# A minibinder against a SnoaL-like protein

The target was a SnoaL-like domain-containing protein from Myxococcia.

Target sequence: MDAESSERHVRHYLDAIGRGDHAVALECFNEDATWTTPPSMPWASVFHGRQAIFDEYFAVDKGLFTTGMDSYDLEQTCVIATPTHVVVEMTHRSTGLNGKKYETDHCIVFEMRNGRIDAVREYIDSLYLQRQMID

Starting binder: SKKLKVSLTEVGDKLKLSLTVDGKEAEVTFKPFKSIFKLKVPDGKYIVTVFELKDGKFLIIISIKGSDKVVTAVLPLDGESVEVELD

Modelled complex:
């Protein structure tokens, strides 16, 4: 897999997430893929397996954000790709179920294996997240 | 649709979350810093996420493993059950 193919796959995944096509999004991952959140995030963890990512991690997003029930407003602002890694900077805009506005930048590192996402490391402003969505 | 009853109470220095689904109960006791639980009742596996809010209440997020449906509740730490419906 070359850098262009890796980037195309991750953009395909992000487009599916943005429109709420969870079946397409799930198939973008290897079955044993992992997702790692920042340590200070309120539900910080390493989620093992694509089904756990969707059942455990993404379920929290659906419970916190109004747009997470139908779709996500994700604007990609920078993409850097190699044959094995895709780094995406994006702006996530939403409103919480608590009525507070949420708008902040994320940096997400996608590791590729066998043409699919194999590991994800997500970097977010956990203090902002806590203040806007939990407090 | 499924009718869920959820409650949260204090047990010593720990918290106890109880989930009842169509009369069948599961519970977990945990230290306040653990946020995500897998609970099994006869009809399936439930994922329950617990967040402490600034006012001392708790946001509870509930889903069934493999489902795209989610329901939420806000509970005080008093053991009183709140009923919610998961489609």

All structures and binding effects described here were predicted from computer-built interfaces, not measured.

## The central strands and their loops

The first variant combined binder mutations L53→I, L59→I, I61→V and V70→A. I61 had packed against the target's V60, G63 and L64, and V70 against its A59 and K62, while L53 and L59 only grazed its I134 and L64, respectively. The variant was predicted to bind far worse than the start. No reliable pose emerged; shortening two packing side chains may have loosened the fit against the target helix.

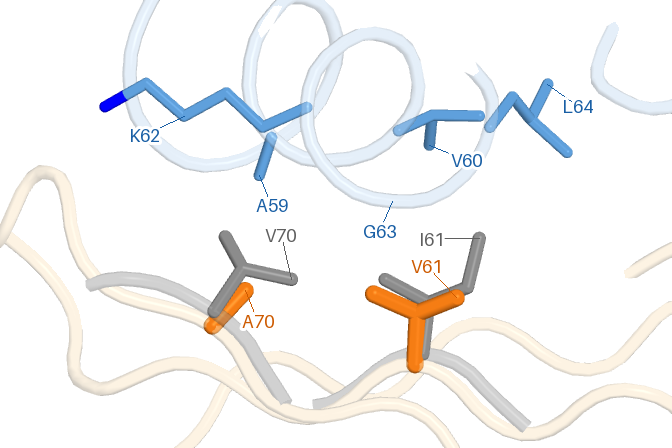
Binder V70→A and I61→V near target A59, V60 and K62 to L64, overlaid on the earlier pose, with old side chains gray, new ones orange and target residues blue. Throughout, dashed lines are the polar contacts of just the one model drawn; only those that persist from model to model count as bonds in the text.

Next came I36→W, K54→R, L59→F and S63→W. Binder I36 had rested on target F47 and K54 on target D135; L59 lay lightly against target L64, and S63 against target D55 and A59. This set ranked far lower and could not be placed confidently. The added aromatic rings may have crowded the interface.

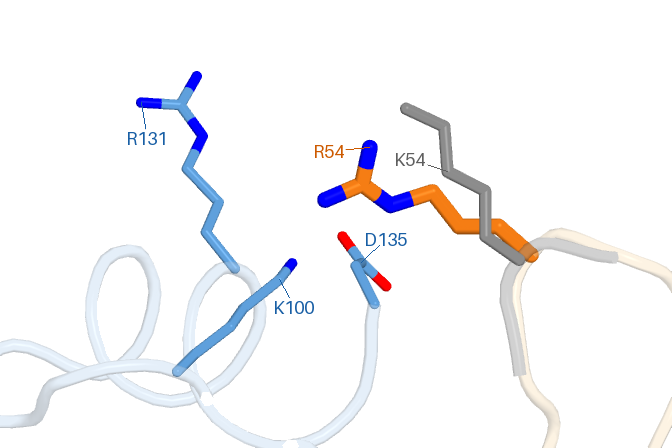
Binder K54→R near target K100, R131 and D135, overlaid on the earlier pose.

I47→P and L53→Y changed both ends of the binder's fifth strand, where I47 packed on target E56 and L53 brushed target I134. The pair was predicted to impair binding, and its pose was uncertain. Proline lacks the amide hydrogen used in strand pairing, so it may have disturbed the sheet.

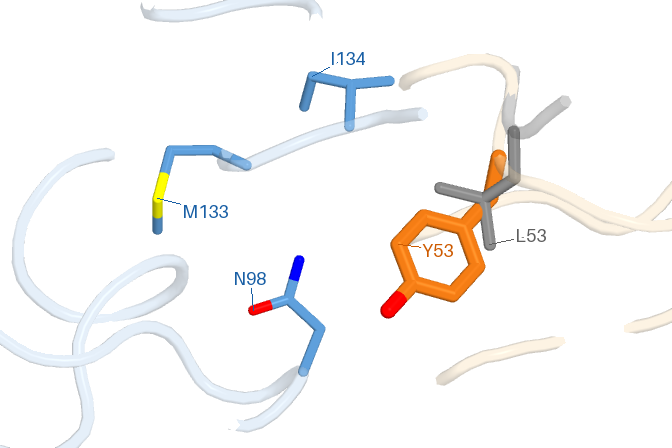
Binder L53→Y near target N98, M133 and I134.

L53→V and S63→E altered binder residues in faint contact with the target, the first at I134 and the second at D55 and A59. The variant was much less likely to bind, by the model. It had no dependable pose, but a glutamate near the target's acidic D55 would plausibly be repelled.

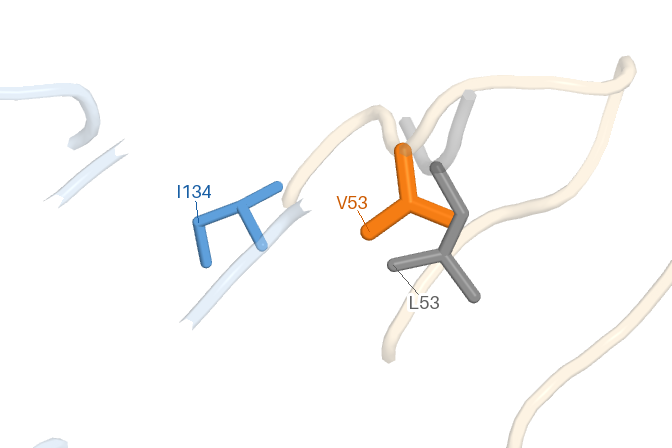
Binder L53→V near target I134, overlaid on the earlier pose.

F51→Q came with L53→I, K54→Q and S63→G. The binder's F51 had lain among target P42, W43, V60 and I134; L53 skimmed target I134, K54 met target D135, and S63 bordered target D55 and A59. The combination was predicted to be very damaging and left the pose unresolved. Glutamine was probably a poor substitute for a ring in that hydrophobic patch.

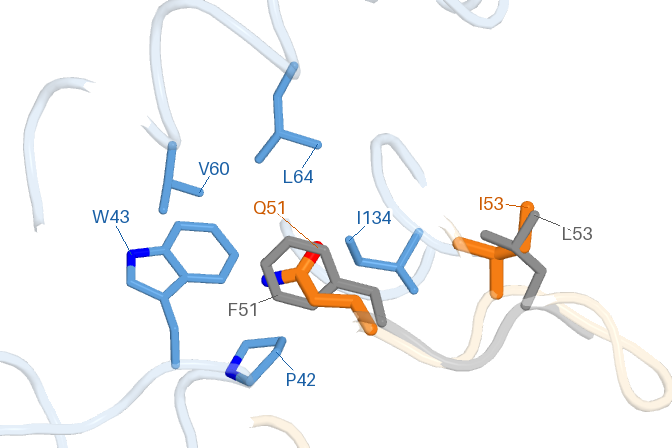
Binder F51→Q and L53→I near target P42, W43, V60, L64 and I134, overlaid on the earlier pose.

F51→Y added a hydroxyl to the same ring, while K65→E reversed the charge of a binder loop residue just touching target D55. The pair ranked far lower, with no trustworthy pose. Either burying the hydroxyl or bringing like charges together could have been costly.

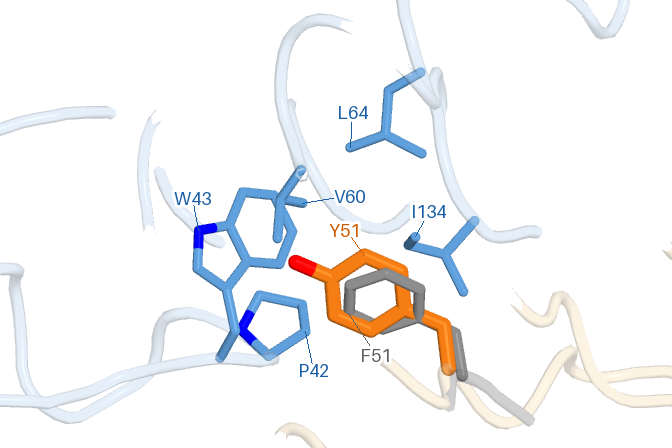
Binder F51→Y near target P42, W43, V60, L64 and I134, overlaid on the earlier pose.

K54→N and V70→Y changed two binder loops, where K54 had leaned on target D135 and V70 on target A59 and K62. Binding was predicted to be much worse, and placement was again unreliable. The loss of a positive charge near the aspartate or the bulk of tyrosine against the helix might explain it.

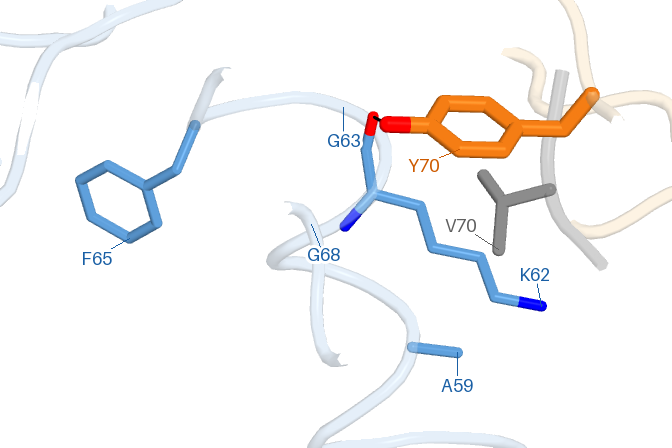
Binder V70→Y near target A59, K62, G63, F65 and G68.

## The fourth strand and the neighboring sheet

The single mutation F37→V replaced a residue of the binder's fourth strand that had no consistent contact with the target. It was predicted to improve binding, and the variant became the working design. V37 did not engage the target either, but binder I36 now packed on target E56, and binder D68 on target F54. The effect was presumably indirect: valine suits β-strands and may have helped the sheet settle against the target.

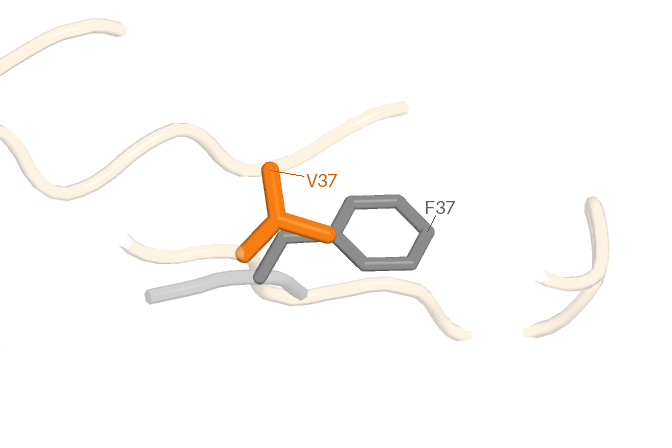
Binder F37→V, with no target residue close enough to be drawn.

On this background, E52→Q and I61→M changed a binder residue that grazed target I134 and another seated on target V60, G63 and L64. The variant ranked far below the working design and lacked a credible pose. Flexible methionine may have fitted the helix less well than β-branched isoleucine, although the mutations were not separated.

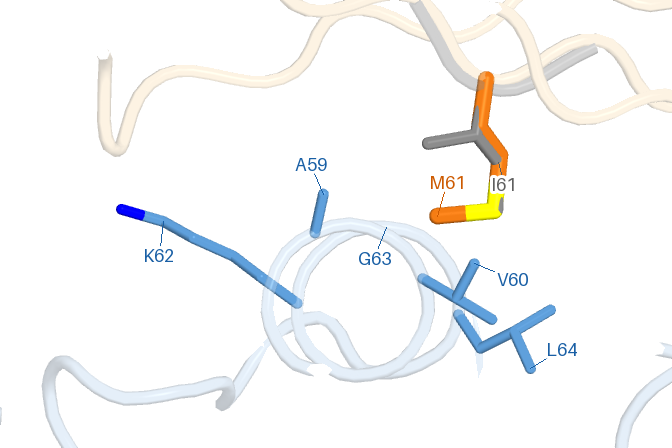
Binder I61→M near target A59, V60 and K62 to L64, overlaid on the earlier pose.

K38→H, F51→S, L53→F and I61→N followed. Binder K38 had formed a salt bridge with target E56, and L53 now packed on target I134. F51 filled the hydrophobic patch, which by now included target L64, and I61 covered the adjoining helix. The set was predicted to be severely damaging. No pose was convincing, probably because two central nonpolar residues became polar as the salt-bridging lysine was lost.

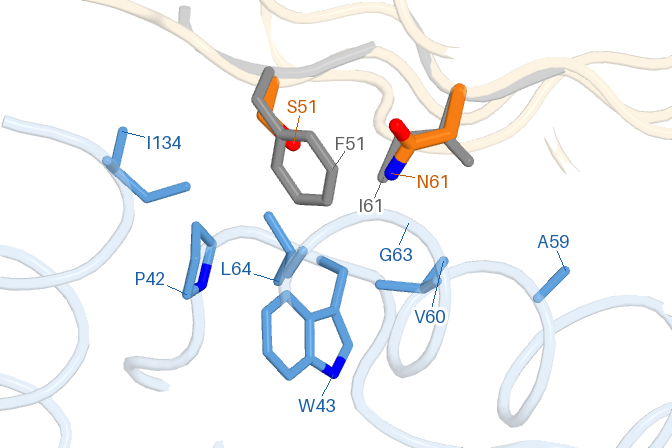
Binder F51→S and I61→N near target P42, W43, V60, G63, L64 and I134, overlaid on the earlier pose.

S63→A and V70→A trimmed the binder's light contact with target D55 and A59 and its firmer packing on target A59 and K62. The pair was predicted to bind far worse. Binder A63 only brushed target A59, and A70 only brushed target A59 and G63. Binder F51 and L53 also stopped packing on target I134, and D68 on target F54, suggesting that lost support along the helix loosened distant contacts.

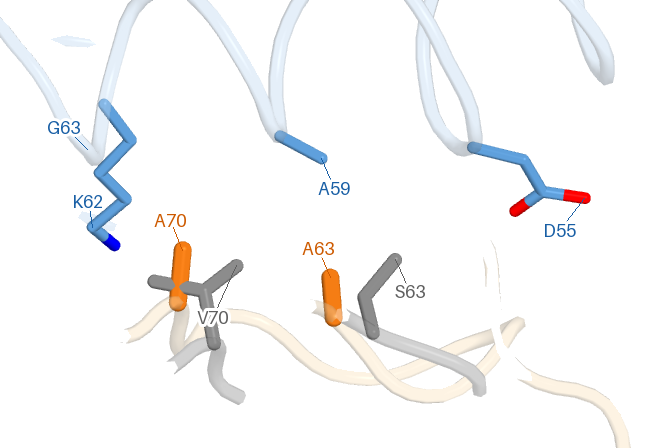
Binder V70→A and S63→A near target D55, A59, K62 and G63.

## The target's loop and helical surfaces

K34→R, F51→Y, L59→M and T72→P spanned the interface. Binder K34 had hydrogen-bonded to the backbone of target P39 and packed on target W43, while F51 occupied the hydrophobic patch. L59 skirted target L64, and T72 rested on target G63 and L97. The variant was far less likely to bind, by the model, and its placement was doubtful. The added hydroxyl and a proline within a strand were both plausible liabilities.

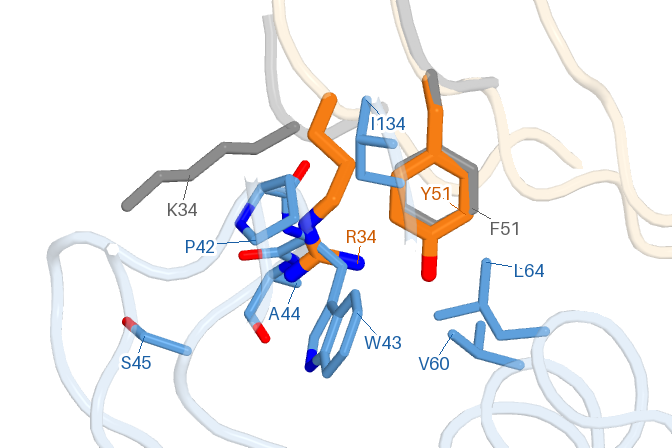
Binder F51→Y and K34→R near target P42 to S45, V60, L64 and I134, overlaid on the earlier pose.

The next variant carried I47→T, E52→A, L53→M and I61→L. Binder I47 had packed on target D55, E52 and L53 lay at target I134, and I61 sat on target V60, G63 and L64. It ranked far lower. The pose shifted: L61 kept its partners and the backbone of A52 hydrogen-bonded to target Q130, but T47 lost steady contact and M53 only grazed target I134 and D135. The backbone hydrogen bond from binder G66 to target D55 vanished, as did packing by binder I36 and D68. These scattered losses probably outweighed the new bond.

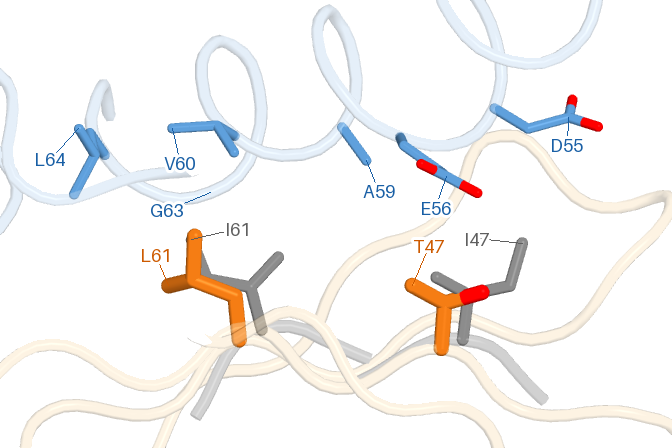
Binder I61→L and I47→T near target D55, E56, A59, V60, G63 and L64.

I36→R and K38→R both faced target E56, which binder I36 had packed against and K38 had held in a salt bridge. The pair was predicted to impair binding. Both arginines formed salt bridges with E56, R36 packed on target F47, and binder S63 hydrogen-bonded to the backbone of target D55. However, binder K34 lost its hold on target P39 and W43, and L53 its packing on target I134. Extra charge pairing apparently did not repay those losses.

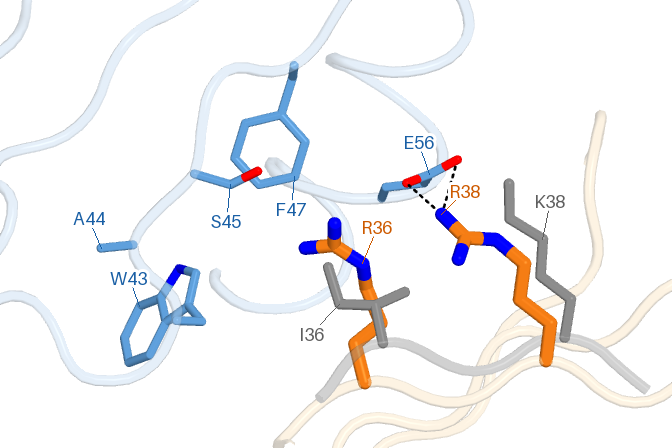
Binder I36→R and K38→R near target W43 to S45, F47 and E56.

K38→N, F51→Y, L53→V and G66→Q altered the binder's salt bridge to target E56, its ring in the hydrophobic patch, its packing on target I134 and its backbone hydrogen bond to target D55, respectively. The set was predicted to be highly damaging and gave no reliable pose. Asparagine cannot form a salt bridge, and glutamine may have resisted a loop shape open to glycine.

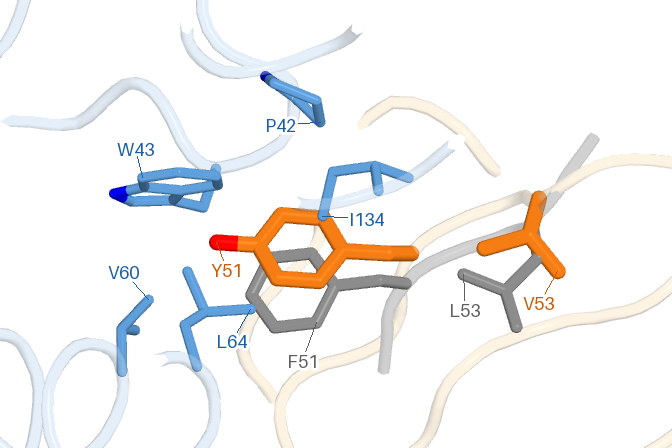
Binder F51→Y and L53→V near target P42, W43, V60, L64 and I134.

## The target's C-terminus and the D55 edge

S7→A changed a residue in the binder's first strand with no steady target contact, while L53→K replaced the leucine packed on target I134. The variant was predicted to bind better and became the working design. A7 made no steady contact, but K53 kept the packing and hydrogen-bonded to the backbone of target I134 and D135. Binder E52 and K54 gained backbone hydrogen bonds to target Q130 and D135, respectively, and L59 packed on target I134. Lysine probably suited this chain end by combining a nonpolar stem with a charged, hydrogen-bonding tip, though S7→A may have contributed.

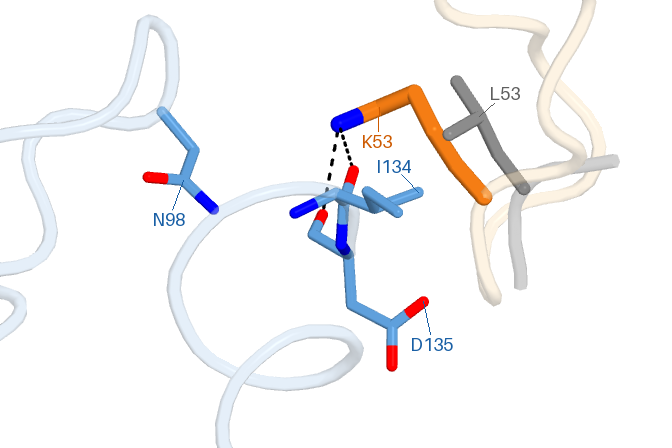
Binder L53→K near target N98, I134 and D135.

I36→L, D43→A, L59→I and S63→K were then added. Binder I36 had only skimmed target A44, F47 and E56, and D43 had no steady partner. L59 packed on target I134, and S63 lightly touched target D55 and A59. The combination was predicted to be advantageous and became the working design.

Binder L36 packed on target E56 and I59 on target L64 and I134, while A43 remained without steady contact. K63 lay along target D55 and A59 and formed a salt bridge with D55. These gains apparently outweighed the loss of binder K65's salt bridge to that aspartate, E52's hydrogen bond and K53's packing. No mutation could be credited alone, and L59→I had also appeared in the low-ranking first variant.

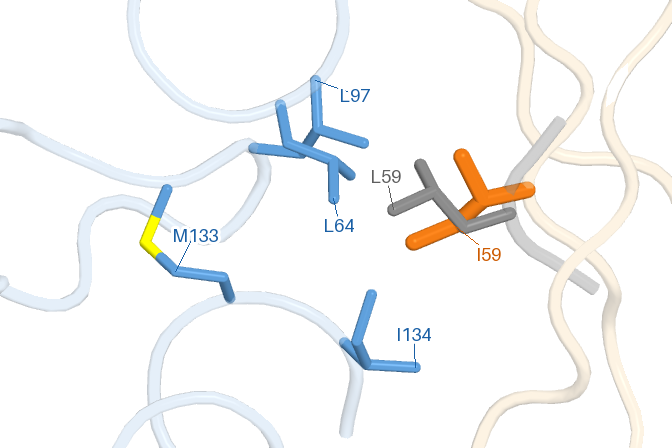
Binder L59→I near target L64, L97, M133 and I134.

K63→Y and K65→R replaced the binder lysine paired with target D55 and a loop lysine that now barely reached it. The variant was predicted to bind far worse. Y63 kept the packing and hydrogen-bonded to D55, and R65 took over the salt bridge. Yet binder G66 lost its backbone hydrogen bond to D55, K34 its packing on target P42, and D68 its packing on target F54. The bulkier pair may have satisfied the aspartate while unsettling the surrounding fit.

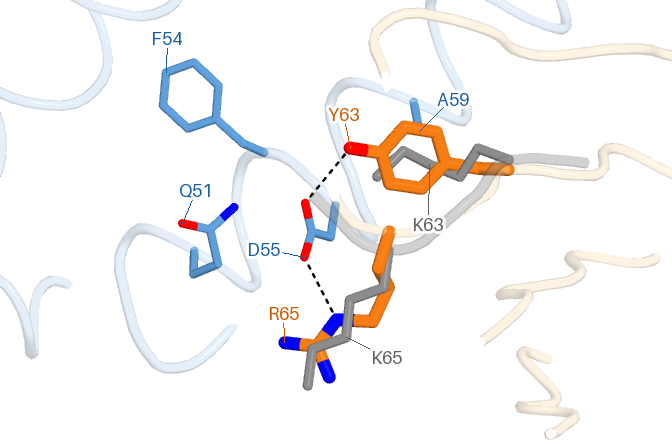
Binder K63→Y and K65→R near target Q51, F54, D55 and A59.

## The interface as a whole

The best design carried S7→A, I36→L, F37→V, D43→A, L53→K, L59→I and S63→K. It ranked far higher than the start, with a confidently predicted interface.

Final binder: SKKLKVALTEVGDKLKLSLTVDGKEAEVTFKPFKSLVKLKVPAGKYIVTVFEKKDGKFIIIIKIKGSDKVVTAVLPLDGESVEVELD

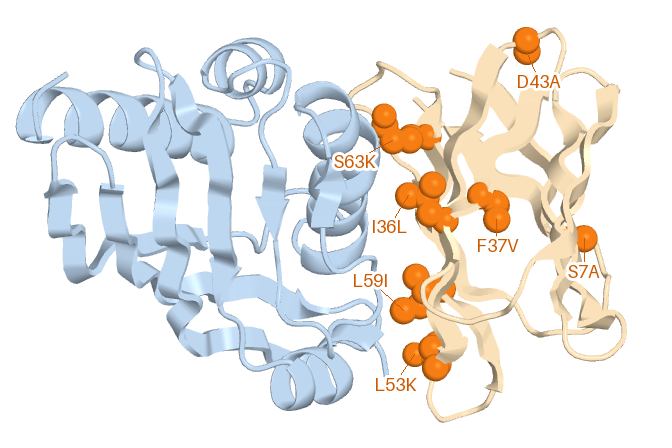
The final complex, with the target pale blue, the binder pale orange and side chains that differ from the start as orange spheres.

The predictions favored a nonpolar center. Binder F51 covered target P42, W43, V60, L64 and I134, supported by compact β-branched residues: T49, I59, I61, V70 and T72. Around it they favored binder lysines, with K38 and K63 pairing with target E56 and D55, K53 and K54 holding the target's C-terminus, and K34 reaching its P39 to W43 loop. Binder L36 and I47 packed beside the acidic pair, G66 and D68 made backbone hydrogen bonds to the helix, and valine at 37 seemed to help indirectly.

The predictions disfavored variants with polar replacements at binder 51, including tyrosine, any tested substitute for I61 or V70, prolines in strands, and acidic residues or bulky rings near target D55. Because these mutations came in combinations, each individual warning remains an inference. The model tended to favor new salt bridges only when the surrounding packing and backbone hydrogen bonds largely survived.